Student: A leucine on a helix of this bacterial DUF2239 domain-containing protein meets two helices of a 91-residue minibinder.

The target is MPKPDTCTAFIGERILASGAPGAVALAVKRALAQRRDDASAPAVLIFDDRSGRQIDFDLCGTDQEIVARLQPDGRQPASEQAEREREESRGEPRTPGRPRLGVVAREVTLLPRHWEWLSAQPGGASVTLRKLVEHARAQDGGRQAMREAQQAADRFMLAMLGNQPGYEDASRALYAGDGERFVMLTESWPRDLRDHVRRLAAAALQGSEVLPDLAKRLAASGGKAS

The starting binder is SSKEFLEEIIEKLEEIIEKGALKENEKELFYQQLYIMKLRLKQNPESAIKFASRLVKRMLRLIDVHPDVREELESILDELKEQYKKEKKKR

Predicted structure:
Amino acid sequence: MPKPDTCTAFIGERILASGAPGAVALAVKRALAQRRDDASAPAVLIFDDRSGRQIDFDLCGTDQEIVARLQPDGRQPASEQAEREREESRGEPRTPGRPRLGVVAREVTLLPRHWEWLSAQPGGASVTLRKLVEHARAQDGGRQAMREAQQAADRFMLAMLGNQPGYEDASRALYAGDGERFVMLTESWPRDLRDHVRRLAAAALQGSEVLPDLAKRLAASGGKAS
Amino acid sequence: SSKEFLEEIIEKLEEIIEKGALKENEKELFYQQLYIMKLRLKQNPESAIKFASRLVKRMLRLIDVHPDVREELESILDELKEQYKKEKKKR
């Protein structure tokens, strides 16, 4: 499992430490040591700031050993072969007069009605297909980011906030992308937990704005869609 | 003991998750939550009991359950409430 870029440790309902994994791990080690015989002490839990997943660190050994285990090793080098393969697939054709557009020809099969429609579009079939693919990629990327933020916030909320008033309604607002309602429903929650879940959910709530914004752009070319 | 009790509860919940009509992402969520419950048990049994109660309540709302499974979850919730009362009296 890849190491998180940043994480946040909580002691009960309060932030204990936030930042790089090494620094957070040492703060957790100290906190657990100070309270090793206190059965009433609040639990200490660590979460990945991006995914909302709970993290365990190996806290055995010296501070140096802990930090060393949590250093990002040199990034897994992108395979030179994989990069070379992607770059080579953009090879320049030798035919005279063909412009260098950074495109690669491939054969695709579509229904006759699809070809008819594509060929009728301004710019022709090839230009239209590229536009549709880029649009779909952008839209899929926004939906993926929204789903990931929803899942991250949900993981954290269930773990830390499940007993809070309005929890079920806040969860419904999260999955509906209703940022105003989510903020309203979470306002009474413990401050550190509240602010953290709002941070995790940010893309999910802005994802609603992304989808309506795209609809506005498309509607501007043919009518109002908001 | 409270630890032994909660370990039994964890085993019951694992079985319910496996046989429940859950989507794959819901199973992942609940297994992560059971792991957190185990961590809370090691650190603070009272916190683990409260967490377990919250988790069972969430399962009752999300799992499309056969009446027998629902009854089992409700029984687990009652057991958790009784164990919580016992932990409070020890203080």
């Amino acid at each position: 499992m890849p190491k998180p870029d940043t994480c946040t440790a909580f002691i009960g309902e309060r932030i204990l430490a936030s930042g790089a994994p090494g620094a957070v791990a040492l703060a957790v080690k100290r906190a657990l040591a100070q309270r090793r015989d206190d059965a009433s002490a609040p639990a200490v839990l660590i979460f990945d700031d991006r995914s909302g997943r709970q993290i365990d660190f190996d806290l055995c050994g010296t501070d140096q050993e802990i930090v060393a285990r949590l250093q990002p090793d040199g990034r897994q080098p992108a395979s030179e072969q994989a990069e070379r393969e992607r770059e080579e697939s953009r090879g320049e054709p030798r035919t005279p007069g063909r412009p260098r557009l950074g495109v690669v020809a491939r054969e695709v099969t579509l229904l006759p009605r699809h070809w008819e429609w594509l060929s009728a579009q301004p710019g022709g079939a090839s230009v239209t297909l590229r536009k549709l693919v880029e649009h779909a990629r952008a839209q899929d990327g926004g939906r993926q980011a929204m789903r990931e933020a929803q899942q991250a916030a949900d993981r954290f909320m269930l773990a830390m906030l499940g007993n809070q008033p309005g929890y079920e309604d806040a969860s419904r607002a999260l999955y509906a992308g209703d940022g105003e309602r989510f903020v309203m429903l979470t306002e009474s929650w413990p401050r550190d937990l509240r602010d953290h879940v709002r941070r995790l959910a940010a893309a999910a709530l802005q994802g609603s704005e992304v989808l309506p914004d795209l609809a506005k752009r498309l509607a501007a070319s043919g009518g109002k869609a908001s | 003991s409270s630890k032994e009790f909660l370990e039994e509860i964890i085993e019951k919940l694992e079985e319910i998750i496996e046989k429940g009509a859950l989507k794959e992402n819901e199973k992942e969520l609940f297994y992560q939550q059971l792991y957190i419950m185990k961590l809370r048990l090691k650190q603070n049994p009272e916190s683990a009991i409260k967490f377990a109660s919250r988790l069972v309540k969430r399962m009752l709302r999300l799992i499309d359950v056969h009446p027998d499974v629902r009854e089992e979850l409700e029984s687990i919730l009652d057991e958790l409430k009784e164990q919580y009362k016992k932990e409070k009296k020890k203080r």

How do we judge changes to the binder?

Tutor: Every structure and binding effect here is computed, not measured. Each candidate is compared with the current lead, initially the starting binder. Your leucine is the target's L158.

Student: Binder I36 rests against target L45 and Q54. Is I to L at position 36 harmful or helpful?

Tutor: Very harmful, in the prediction. No reliable bound arrangement emerges. Leucine is equally large but branches differently, so shape may matter here.

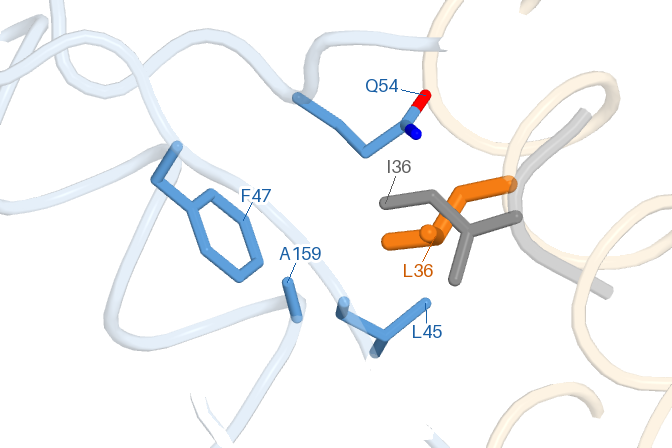
I to L at position 36 near target L45, F47, Q54 and A159, with the old side chain gray, the new orange and target residues blue. These views use one predicted model apiece and draw its polar contacts as dashes; the description keeps to bonds found in a majority of the models.

Student: Binder S47 only grazes target A43. Is binding lower or higher after S to E at position 47?

Tutor: Predicted binding is much higher, making this the current lead. E47 hydrogen-bonds to target A43's backbone, probably thanks to its longer reach. Binder L39, R40 and Q43 also gain contacts.

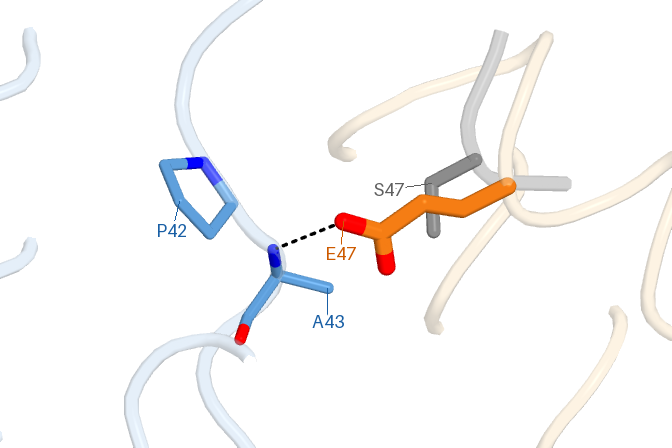
S to E at position 47, with target P42 and A43.

Student: Binder F51 lies against target A159. Should I expect F to I at position 51 to leave binding intact?

Tutor: Expect a large change for the worse. I51 just brushes target N163, and binder Q33, L39 and R40 lose contacts, despite gains elsewhere. The broad ring may brace the interface.

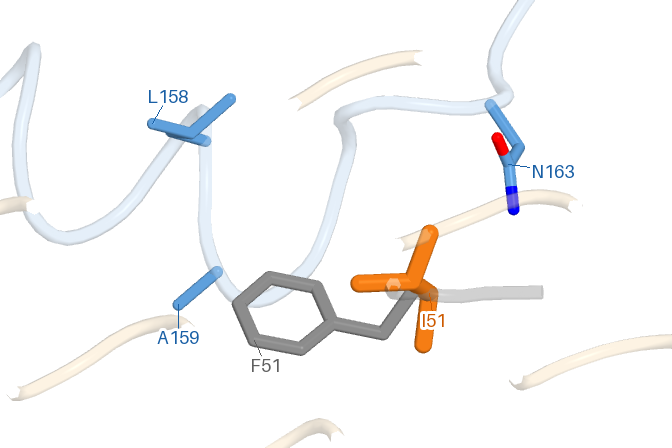
F to I at position 51, with target L158, A159 and N163.

Student: Binder E28 forms a salt bridge with target R53, and F51 meets target A159. Does E to A at position 28, with F to L at position 51, harm or help?

Tutor: The pair is predicted to do great harm. The binder docks differently, with A28 grazing target L32 and L51 against target D56. Losing the charge, the ring or both could be responsible.

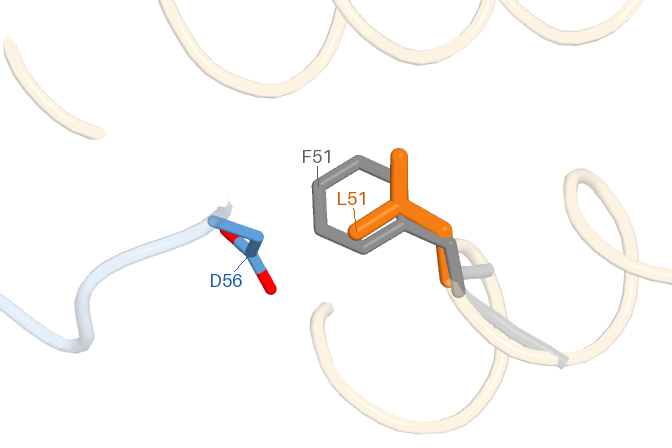
F to L at position 51 near target D56, with the old binder overlaid on the new pose.

Student: Binder R40 touches target L45 and hydrogen-bonds to target A159's backbone. Is binding lower or higher with R to F at position 40?

Tutor: Far lower, as modelled. F40 contacts target A43 and L45 but cannot donate that hydrogen bond, and its packing apparently fails to compensate.

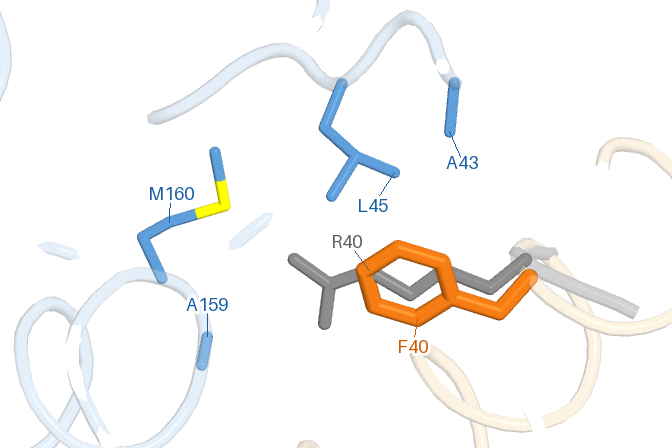
R to F at position 40, with target A43, L45, A159 and M160.

Student: Binder Q33 nestles against target L158 and A159, hydrogen-bonding to the backbone at R155 and A159. Does Q to R at position 33 preserve binding or alter it?

Tutor: Predicted binding worsens sharply, with no dependable placement on the target. Arginine may be too long here, or repelled by target R155.

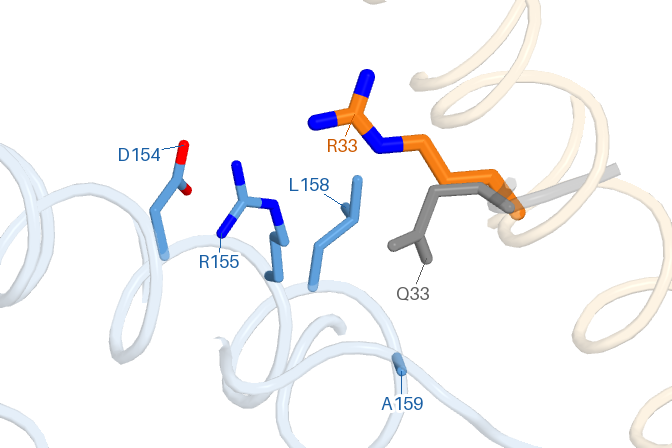
Q to R at position 33, with target D154, R155, L158 and A159.

Student: Binder Q43 touches target R35 and A43, and hydrogen-bonds to R35 and V44's backbone. Is Q to I at position 43 harmful or helpful?

Tutor: It is computed to be very harmful. I43 retains only the A43 contact, and binder L39 and R40 lose their hold on target L45. The likely cause is losing the amide's hydrogen bonds.

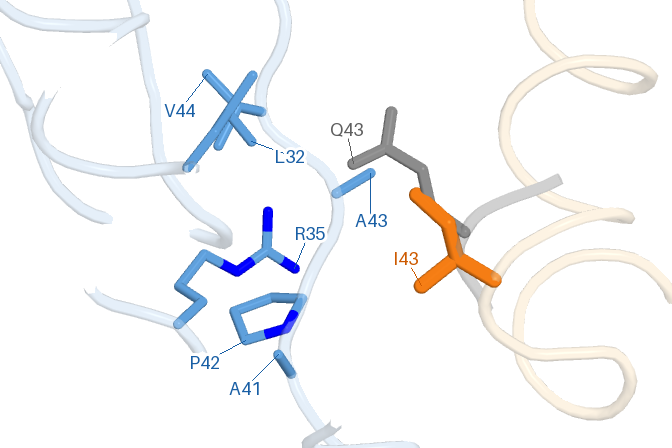
Q to I at position 43, with target L32, R35 and A41 through V44.

Student: Is binding lower or higher if that same glutamine changes from Q to N at position 43?

Tutor: Lower in the prediction, though less severely. N43 hydrogen-bonds to target A41's backbone instead, while binder N44 loses its bond there. The shorter amide seemingly cannot reach glutamine's partners.

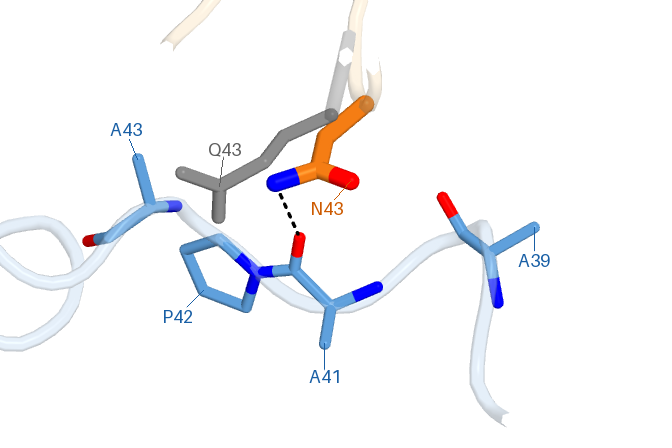
Q to N at position 43 near target A39, A41, P42 and A43, with the old binder overlaid on the new pose.

Student: In the current lead, binder I36 contacts target Q54. Should I expect I to A at position 36 to leave binding intact?

Tutor: Expect it to become much worse. A36 still touches target Q54, but binder Y35 loses its hydrogen bond to target D56, and binder L39 shifts from target L45 to D56. Since leucine also fares badly, isoleucine's particular shape may keep this patch seated.

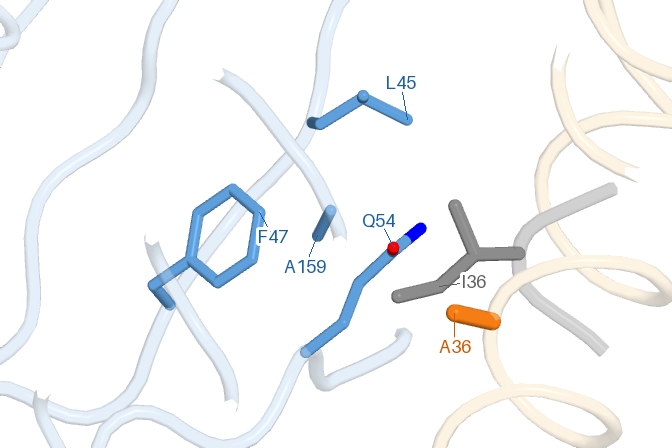
I to A at position 36, with target L45, F47, Q54 and A159.

Student: Binder P45 skims target A39. Does P to L at position 45 harm or help?

Tutor: Neither; the prediction is roughly neutral, and the current lead stays. L45 of the binder finds no lasting partner, suggesting a peripheral position.

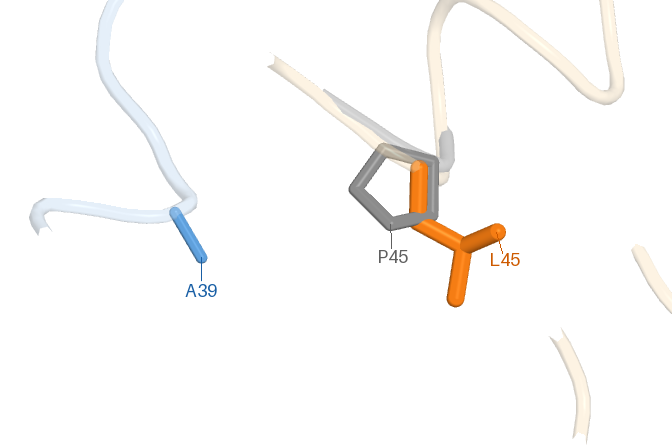
P to L at position 45, with target A39.

Student: Binder R61 lies along target E168 in a salt bridge. Is binding lower or higher after R to Q at position 61?

Tutor: Modelled binding is lower. Q61 hydrogen-bonds to target E168, but a neutral amide probably cannot replace the charge pairing. Binder R58 also loses its hydrogen bond to target Y167.

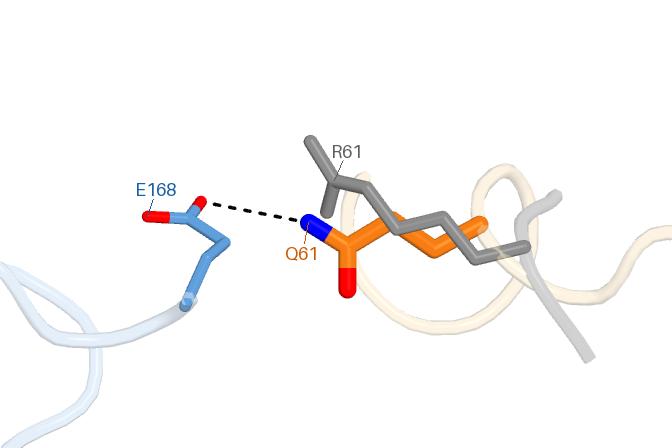
R to Q at position 61, with target E168.

Student: Binder E28 pairs with target R53, and binder E47 bonds to target A43's backbone. Does E to D at position 28, with E to Q at position 47, leave binding intact?

Tutor: No, it is predicted to be far worse. D28 forms salt bridges with target R53 and R155, but Q47 only grazes target A43, and binder Q43 lets go of target R35. The lost hydrogen bonds may explain this, though neither change is isolated.

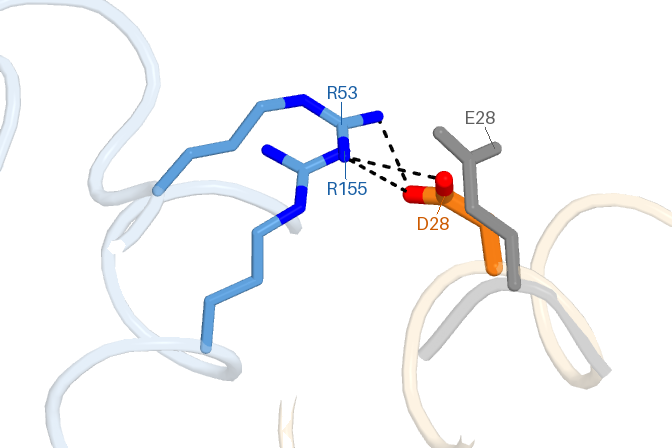
E to D at position 28, with target R53 and R155.

Student: Binder R54 leans on target G162 and N163. Is R to A at position 54 harmful or helpful?

Tutor: Helpful, by the prediction, so this becomes the current lead. A54 still touches target G162, binder K50's backbone now hydrogen-bonds to target N163, and binder F51 reaches target M160. Less bulk may let the helix settle closer to the loop.

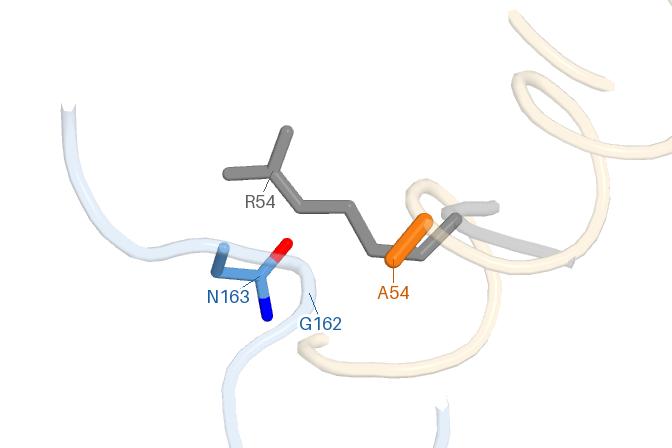
R to A at position 54, with target G162 and N163.

Student: Binder L29 touches target R155 and L158, while binder K57 has no regular partner. Is binding lower or higher after L to F at position 29 and K to R at position 57?

Tutor: Predicted binding is higher, and both carry forward. F29 spreads across target D154, R155 and L158, and R57 hydrogen-bonds to target N163. Binder F51 gains target L158, although binder Q33 loses target A159. The wider ring, the new hydrogen bond or both could deserve credit.

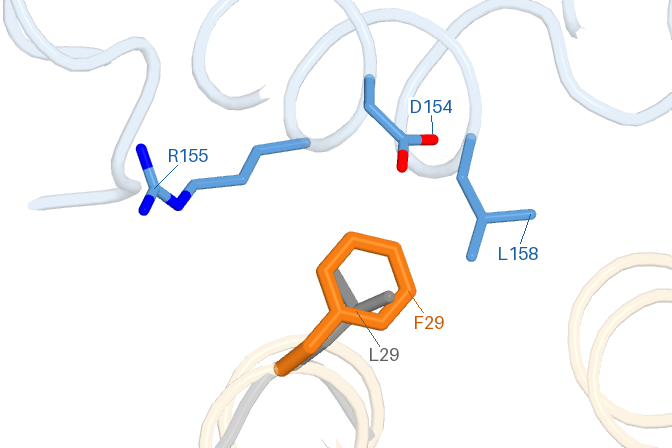
L to F at position 29, with target D154, R155 and L158.

Student: Binder Y35 sits against target Q54 and D56, hydrogen-bonding to D56. Should I expect Y to F at position 35 to leave binding intact?

Tutor: Expect it essentially intact; the current lead stays. F35 keeps the packing without the hydrogen bond, so the hydroxyl appears dispensable.

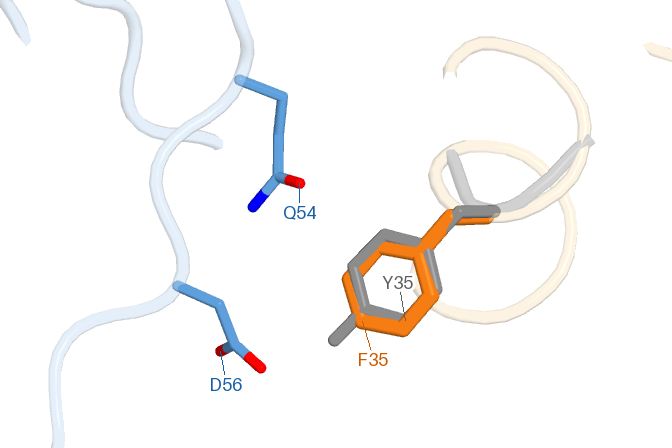
Y to F at position 35, with target Q54 and D56.

Student: Which design comes out best?

Tutor: The one carrying F29, E47, A54 and R57, with a confidently modelled interface and far better predicted binding than the start.

Its sequence is SSKEFLEEIIEKLEEIIEKGALKENEKEFFYQQLYIMKLRLKQNPEEAIKFASALVRRMLRLIDVHPDVREELESILDELKEQYKKEKKKR

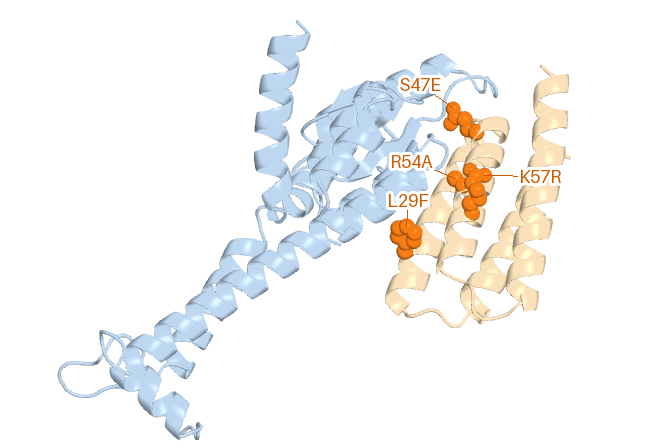
The final complex, with the target pale blue, the binder pale orange and side chains differing from the start as orange spheres.

Student: What does this target want from a binder?

Tutor: The predictions favor hydrophobic packing surrounded by polar side chains of suitable length. For packing, they favor binder I36 against target Q54, and F51 against target L158 and A159. Binder Q33, R40, Q43 and E47 all hydrogen-bond to the target's backbone. R61 suits target E168's negative charge, and a small residue at binder position 54 suits the loop at target G162.

F29 and R57 are supported only as a pair. The best design also keeps salt bridges from binder E28 to target R53 and binder R58 to target D154, neither tested alone. Binder position 35 accepts tyrosine or phenylalanine, and 45 accepts proline or leucine.

The predictions argue against reshaping I36, removing F51's ring, putting arginine at 33, shortening Q43, neutralizing R61, or trading the hydrogen bonds at 40 and 43 for hydrophobic bulk.